Target, a DUF3870 domain-containing protein from Staphylococcus delphini: MGENNTILVTGFAQLPKGTPLYELHRHIACVLEIDLETAIITDASFNFILSTTNQFLSSLVIGYCLHDGIVELSKTIQTKFISGEQKALIQSINACFDRYQYFLERSRQ

Starting binder, a nanobody numbered sequentially along its chain: QVQLVESGGGLVQAGDSLRLSCAASGLTISKNVMGWFRQAPGREREFVASIGLAGPRHYGTDSVKGRFAISRDNAKNTMYLQMNSLKPEDTAVYYCAALRSRISSGRSDYWGQGTQVTVSS

Computed backbone of the complex, before any changes:
Amino acid sequence: MGENNTILVTGFAQLPKGTPLYELHRHIACVLEIDLETAIITDASFNFILSTTNQFLSSLVIGYCLHDGIVELSKTIQTKFISGEQKALIQSINACFDRYQYFLERSRQ
Amino acid sequence: QVQLVESGGGLVQAGDSLRLSCAASGLTISKNVMGWFRQAPGREREFVASIGLAGPRHYGTDSVKGRFAISRDNAKNTMYLQMNSLKPEDTAVYYCAALRSRISSGRSDYWGQGTQVTVSS
């Protein structure tokens, strides 16, 4: 049964001006822990102001498999996270996905 | 403590169906990423299927897509793997697992003992 084999990827996206989070951080940060055997997101962290928001988003994202891309995850976020930050959040997750894909390409070398 | 117990394996003919069960105690299935893995002799362990916290389901390879279905019954704290149109290549020990965060929990995954599935031609 091999050792734990996870990586951590980060992704950022600029917030729209006029949102409360923009005044604090300018960017949404997304951090994903990914299991390399399954490509499943095993943990997720975000830099929103309130812990309720971060916990809800983490519970929504944890368990998605990145081998299937992020289209379905994005649709789920669009349905369940009604906020001015929605697009920026999806962009930050897409940045994590892009970094994961880059990691996989380098690992094949 | 945490215990995952698989059942439902056995010897079957090609084309048959089986349903595997994973009964959990000491953890809540709906609050964990749950999965099925399999290992055939001389081969590396293979991811078969998973179900996430919010219910999304994923499958490991094209060879199991459309034939296998993962599900859970939260009231019984039990996860299932329905395996249809079984082939000799599906012969393996099947394990259920709870995949854990290494960062936030500091813990390794939990694994069941495995249940043998043997598919004869």
């Amino acid at each position: 049964m091999g050792e734990n084999n996870t990586i951590l990827v980060t992704g950022f996206a600029q917030l729209p001006k006029g949102t409360p989070l923009y005044e604090l951080h300018r960017h949404i940060a997304c951090v994903l822990e990914i299991d390399l055997e399954t490509a499943i997101i095993t943990d997720a962290s975000f830099n929103f102001i309130l812990s309720t928001t971060n916990q809800f988003l983490s519970s929504l994202v944890i368990g998605y498999c990145l081998h299937d891309g992020i289209v379905e995850l994005s649709k789920t976020i669009q349905t369940k996270f009604i906020s001015g930050e929605q697009k920026a959040l999806i962009q930050s997750i897409n940045a994590c996905f892009d970094r994961y894909q880059y990691f996989l390409e380098r690992s094949r070398q | 403590q945490v215990q995952l117990v698989e059942s439902g394996g056995g010897l079957v003919q090609a084309g048959d169906s089986l349903r595997l069960s994973c009964a959990a105690s000491g953890l809540t299935i709906s609050k964990n990423v749950m999965g099925w893995f399999r290992q055939a002799p001389g081969r590396e362990r293979e991811f078969v299927a998973s179900i996430g916290l919010a219910g999304p389901r994923h499958y490991g390879t094209d060879s199991v897509k459309g034939r296998f279905a993962i599900s859970r019954d939260n009231a019984k704290n039990t996860m299932y793997l329905q395996m249809n149109s079984l082939k000799p290549e599906d012969t393996a020990v099947y394990y259920c697992a709870a995949l854990r965060s290494r960062i936030s929990s500091g813990r390794s995954d939990y694994w069941g003992q495995g249940t043998q599935v043997t598919v004869s031609s």

On the target, the site includes strand residues E33, D35, I40, T42 and D43, loop residues N4, E37, T38 and I62 to C65, and helical S59. The binder meets it with all three CDR loops and some framework. Every structure and change in binding here is predicted by computation, not measured. Edits are always to the binder, and each mutant is made from and compared with the parent, the best design so far.

Binder R100, in CDR3, only grazes target T42. Is the R100->S mutant predicted to be affinity-enhancing, affinity-reducing or neutral?

Prediction: Affinity-enhancing, and the edit is kept. Serine grazes target T42 just as arginine did, so the contacts do not explain the gain.

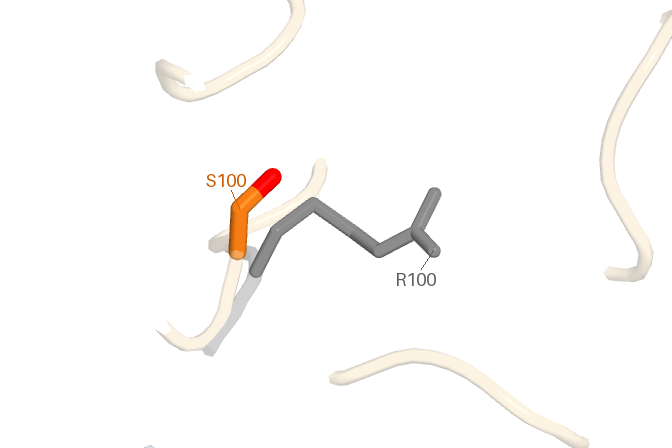
R100->S, with no target residue near enough to draw; close-ups show old side chains in gray, new ones in orange and target residues in blue. Only one of the repeated predictions is pictured each time, with dashes for its possible hydrogen bonds; the text follows the consensus of the predictions, so the two can differ.

In CDR3, R102 hydrogen-bonds through its backbone to target E33, and S104 hydrogen-bonds to target D43. How would you describe the expected impact of R102->N + S104->Y on binding?

Prediction: Negative, most likely, so the parent stays. N102 keeps the backbone bond, but Y104 finds no lasting partner. Binder P56 gains packing on target S59, while binder V33 loses target G63. Losing the serine's bond to D43 is a plausible cause, though neither edit is tried alone.

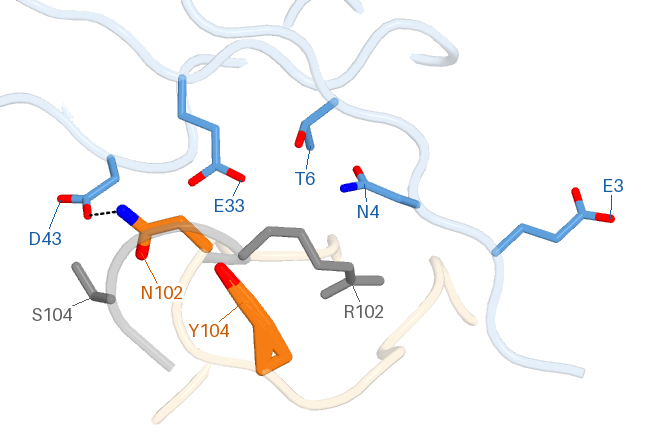
R102->N + S104->Y, with target N4, E33 and D43.

CDR3's S104 bonds to target D43, S108 brushes target N4, and D109 lies near the like charge of target D35. Say whether S104->N + S108->A + D109->Y hurts or helps modelled binding.

Prediction: Hurts, badly, and the mutant is dropped. It has no reliable placement on the target. Removing a repulsive charge is not enough here; the loss of S104 or the bulk of tyrosine might outweigh it.

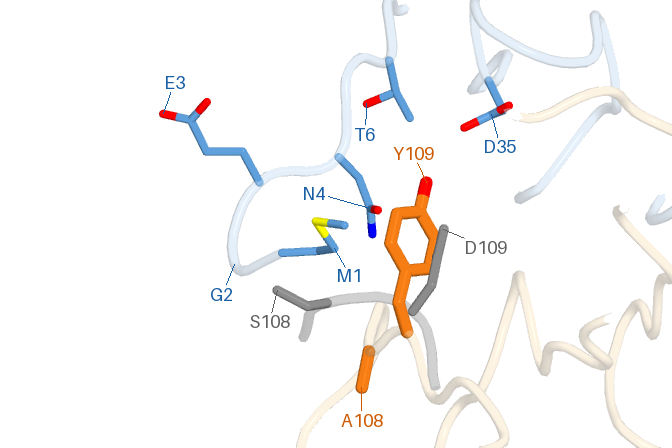
D109->Y + S108->A laid onto the parent's pose, with target N4, T6 and D35.

S108, in CDR3, makes only glancing contact with target N4. Does S108->D make this a weaker binder in the model?

Prediction: No, binding is about unchanged, and the parent stays. D108 has no persistent target contact, which probably explains why an extra negative charge is tolerated so near an acidic surface.

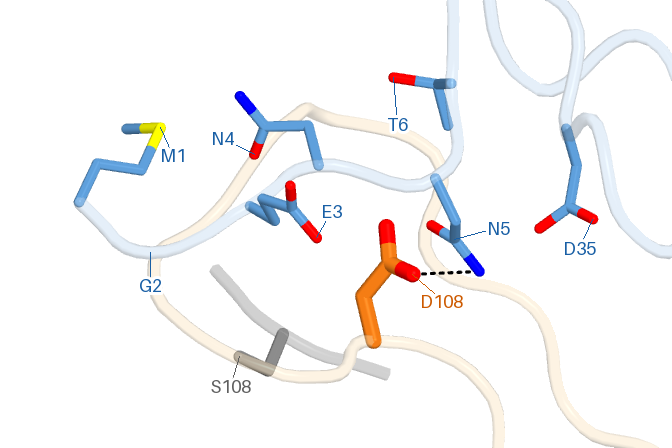
S108->D, with target E3, N4 and D35.

V33, in CDR1, packs against target G63. True or false: with V33->A, the binder is no longer expected to bind as well as the parent.

Prediction: True, it binds far less well, and valine stays. No convincing complex emerges. A glycine leaves the target's backbone exposed, and valine's branched side chain probably fills space against it that alanine cannot reach.

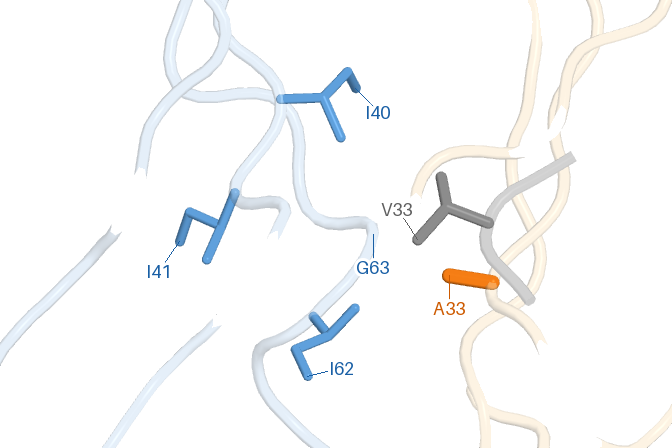
V33->A, with target I40, I62 and G63.

H58, in CDR2, rests on target G63 and Y64. Claim: H58->T is predicted to bind better than the parent. Agree or disagree?

Prediction: Disagree; it binds much worse and is discarded. The binder's position becomes uncertain. Histidine offers a flat ring with hydrogen-bonding nitrogens, and the shorter threonine likely cannot cover this loop in the same way.

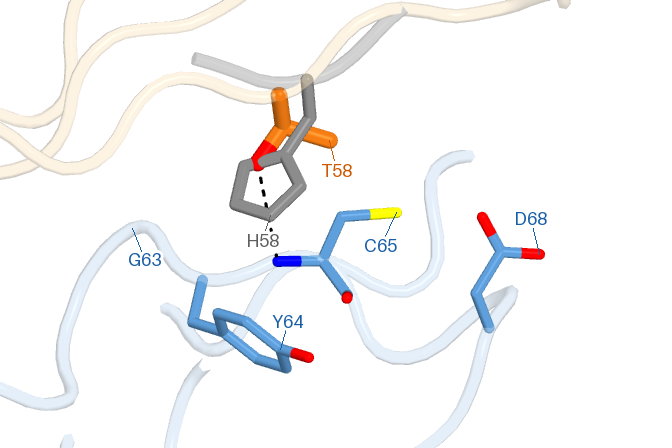
H58->T, with target G63, Y64, C65 and D68.

CDR1's V33 sits against target G63, and CDR3's S100 skims target T42. Classify the predicted effect of V33->D + S100->A as affinity-enhancing, affinity-reducing or neutral.

Prediction: Strongly affinity-reducing, with no dependable pose, so the parent stays. Aspartate, like alanine before it, probably fails to replace valine's nonpolar packing, and its charge would be costly to bury. The effect of S100->A cannot be separated out.

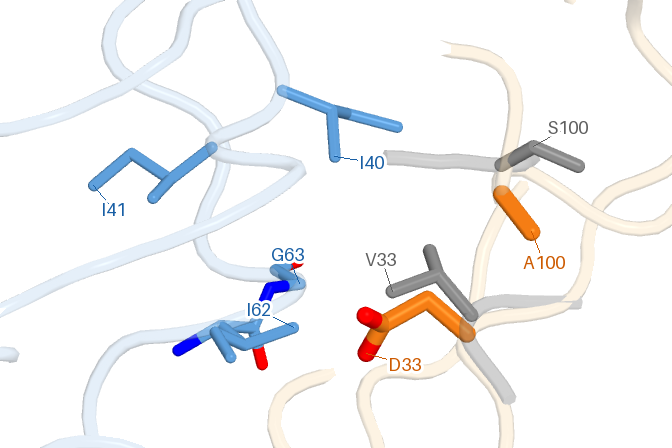
V33->D + S100->A laid onto the parent's pose, with target I40, I62 and G63.

P56, in CDR2, has no steady partner in the parent, while L99, in CDR3, packs on target I40. What impact on binding would you expect from P56->N + L99->I?

Prediction: Positive, most likely, and both edits carry forward. N56 packs on target S59 and hydrogen-bonds to the backbone of S59 and I62, something proline's side chain cannot do. I99 keeps target I40 and also reaches D35. Either edit could supply the gain, which comes despite binder I103 losing target L8 and binder D62 approaching the like charge of target E72.

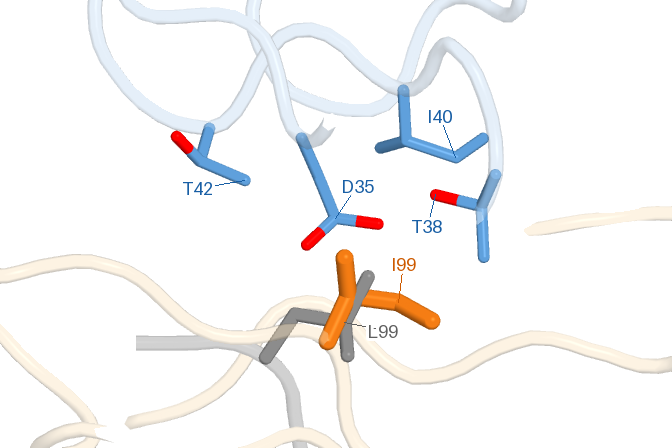
L99->I, with target D35, T38, I40 and T42.

In CDR3, D109 lies near acidic target D35 and E37, and Y110 packs on target M1. Is D109->Q + Y110->V predicted to hurt or help binding?

Prediction: Hurts, severely, and neither edit is kept. No trustworthy complex forms. Glutamine should relieve the repulsion, so perhaps it fits poorly, or the tyrosine ring is needed to support the loop.

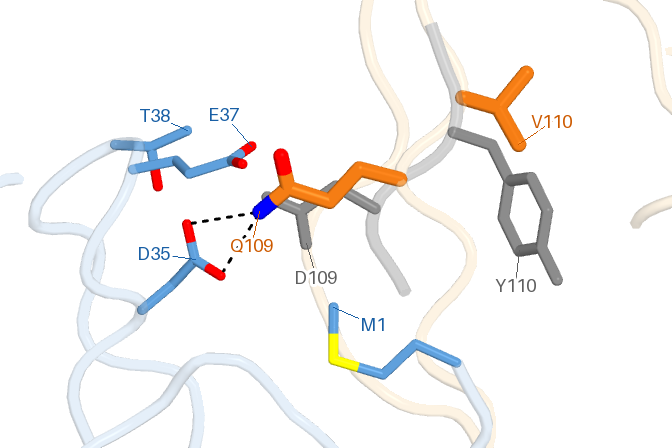
D109->Q + Y110->V, with target M1, D35 and E37.

G52, in CDR2, just reaches target I62, and G106, in CDR3, just reaches target N4. Does G52->F + G106->A weaken modelled binding?

Prediction: Yes, greatly, so both glycines stay. The binder has no well-defined place on the target. Glycine fits tight spaces and unusual backbone turns, so either new side chain might distort its loop.

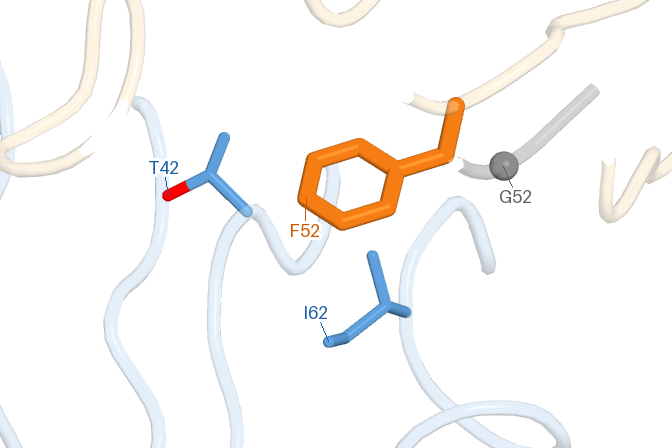
G52->F, with target T42 and I62.

In CDR3, S101 hydrogen-bonds to target E33, R102 packs on target N4 and bonds to E33 through its backbone, and I103 lies against target D43. True or false: S101->D + R102->L + I103->L is expected to bind less well than the parent.

Prediction: True, far less well, and it is set aside without a credible pose. Adding a negative charge and removing a positive one beside target E33 probably works against the pairing, though the blame cannot be divided.

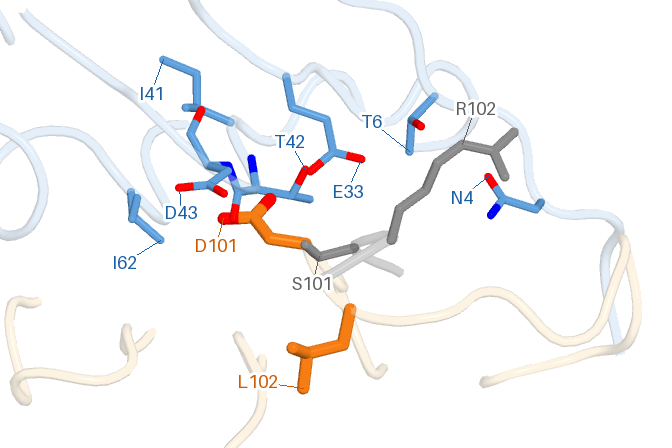
S101->D + R102->L laid onto the parent's pose, with target N4, E33 and D43.

In CDR2, N56 bonds to the backbone of target S59 and I62, while H58 bonds to that of I62 and packs on G63 and Y64. CDR3's S100 lightly touches target N4, T6, D35 and T42. Claim: N56->Y + H58->Q + S100->N improves predicted binding. Agree or disagree?

Prediction: Disagree; it binds far worse, and the parent stays. The complex cannot be modelled with confidence. Replacing H58 was already costly by itself, so its ring may be missed again, along with N56's bonds.

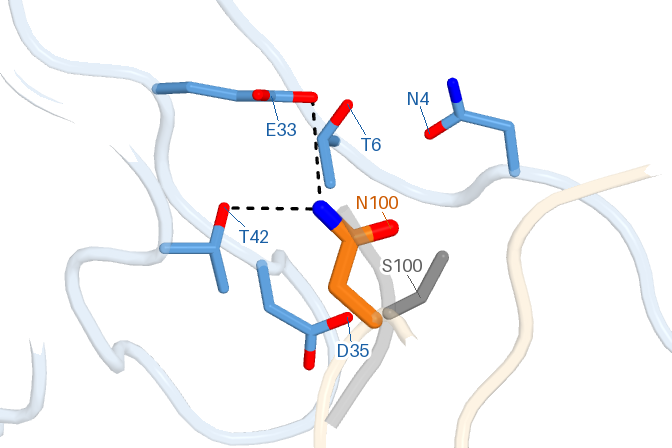
S100->N, with target N4, T6, D35 and T42.

CDR3's S101 bonds to target E33. In this parent, S108 bonds to the backbone of target G2 and packs on G2 and E3. Is S101->Y + S108->L expected to enhance affinity, reduce it or leave it alone?

Prediction: It reduces affinity sharply and is dropped, with no settled binding position. Both small side chains become bulky ones. Position 108 accepted aspartate earlier, so crowding at 101 is the likelier, though unproven, cause.

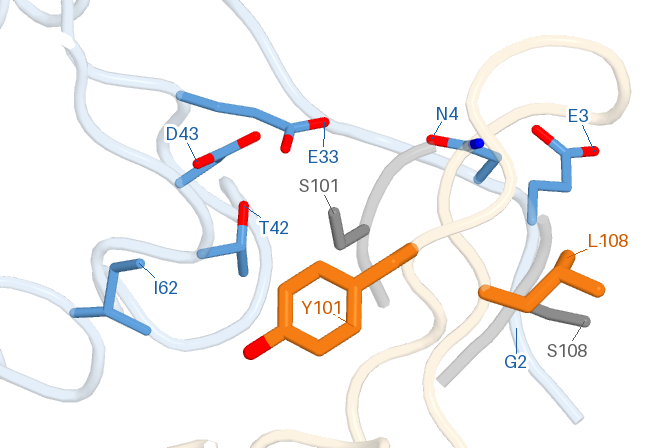
S101->Y + S108->L laid onto the parent's pose, with target G2, E3, E33 and T42.

In CDR3, I99 packs on target D35 and I40, while R102 packs on target N4 and makes its backbone bond to E33. How would you describe the modelled impact of I99->T + R102->F?

Prediction: Very negative, most likely, so the parent stays. No reliable pose is found. Threonine offers target I40 less nonpolar surface, and phenylalanine brings no positive charge to the acidic strands; either could matter.

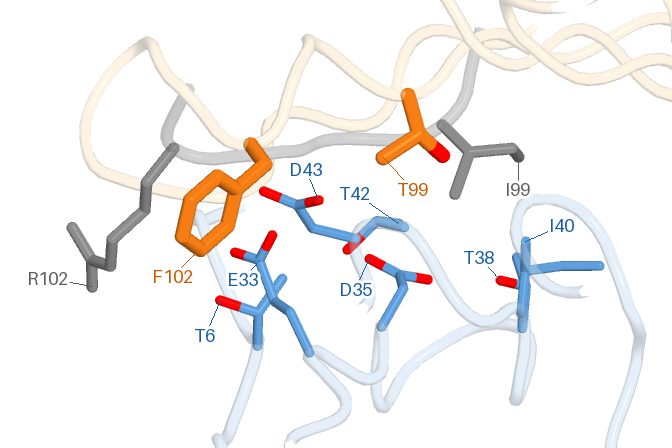
R102->F + I99->T, with target E33, D35 and I40.

CDR3's I103 packs on target D43, R107 bonds through its backbone to target N4, and D109 sits near target D35 and E37. Say whether I103->H + R107->S + D109->N hurts or helps predicted binding.

Prediction: Helps, and all three edits are kept. H103 hydrogen-bonds to target D43, N109 hydrogen-bonds to target D35 and E37, and S107 merely brushes target N4. Binder R102 gains packing on target E33 as binder S101 loses its bond there. Asparagine keeps aspartate's shape while turning repulsion into hydrogen bonding, and histidine suits a carboxylate better than isoleucine does. Both plausibly contribute, but neither is isolated.

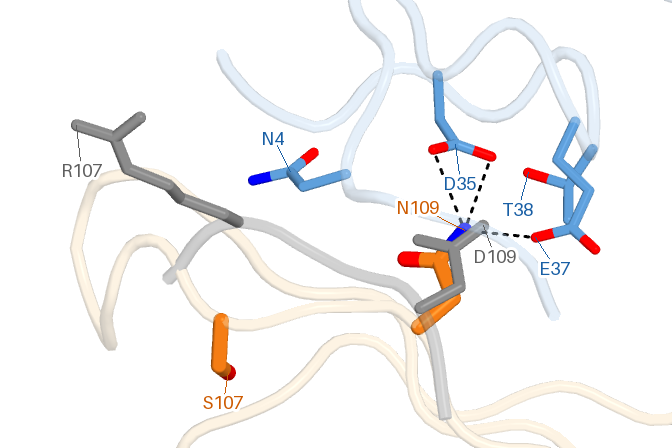
D109->N + R107->S, with target N4, D35 and E37.

In CDR2, S50 bonds to the backbone of target G63, and G52 grazes target I62. CDR3's N109 bonds to target D35 and E37. Would you expect S50->M + G52->S + N109->D to make a weaker binder?

Prediction: Yes, much weaker, and it is discarded with its pose unresolved. Methionine lacks serine's hydroxyl, position 52 gains a side chain, and aspartate puts negative charge back beside the target's acids. Any of these could be responsible.

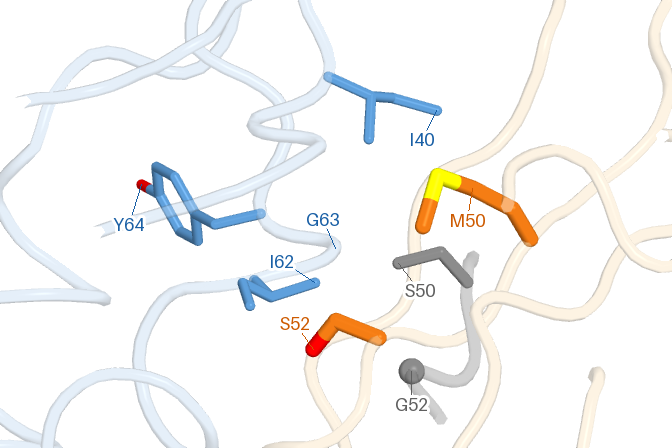
S50->M + G52->S, with target I62, G63 and Y64.

CDR2's G52 is in faint contact with target I62, as CDR3's S107 is with target N4. True or false: G52->M + S107->E is predicted to bind less well than the parent.

Prediction: True, it binds less well, so the parent stays. M52 packs on target S59 and I62, and E107 still only brushes N4, but binder R102 loses its packing on target E33. The added bulk may shift the binder, or the added acid may disturb CDR3; new contact alone does not ensure a gain.

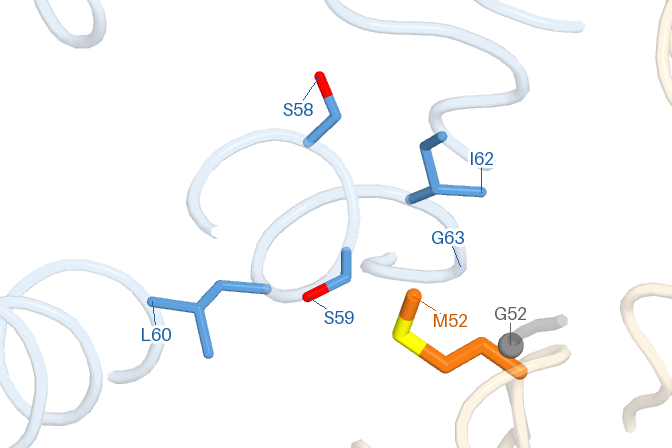
G52->M, with target S59, I62 and G63.

The best design overall carries P56->N + L99->I + R100->S + I103->H + R107->S + D109->N. It is predicted to bind far better than the start, with a confidently modelled interface.

Final sequence: QVQLVESGGGLVQAGDSLRLSCAASGLTISKNVMGWFRQAPGREREFVASIGLAGNRHYGTDSVKGRFAISRDNAKNTMYLQMNSLKPEDTAVYYCAAISSRHSSGSSNYWGQGTQVTVSS

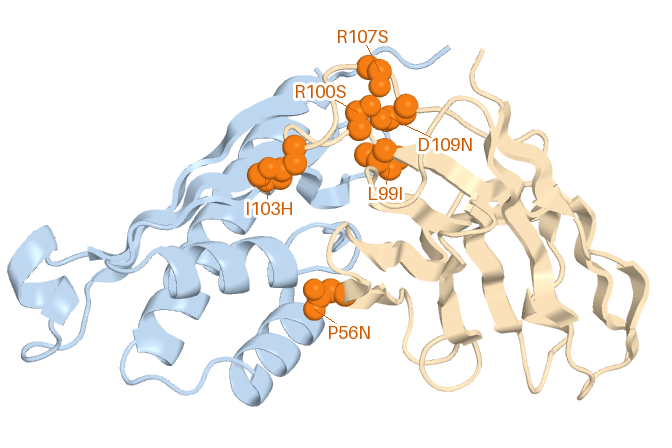
The final complex, with the target pale blue, the binder pale orange and side chains that differ from the start as orange spheres.

Against the target's I62 to Y64 loop, the predictions favor a close fit: binder V33 packing on G63, the S50 hydroxyl bonding to its backbone, and the H58 ring covering G63 and Y64 while bonding to the backbone of I62. V33 and H58 have the clearest support, since replacing either alone is very costly. Binder N56 arrives with a gain, but its bonds are not evident in the final model.

Against the acidic patch, the predictions favor hydrogen-bond donors and well-placed positive charge. Binder R102 forms a salt bridge with target E33, H103 bonds to D43, and N109 bonds to D35 and E37. A small S101 fits against target T42, and nonpolar I99 against D35. From the framework, aromatic F37, F47 and W111 cover the region of target T38 and I40, with W111 also bonding to E37, while binder K65 pairs with target E72.

The predictions argue against shrinking binder V33 or H58. More tentatively, because the edits come in groups, they also discourage replacing G52, R102 or S104, adding bulk at 101, and placing acids at 101 or 109, where they face the target's own.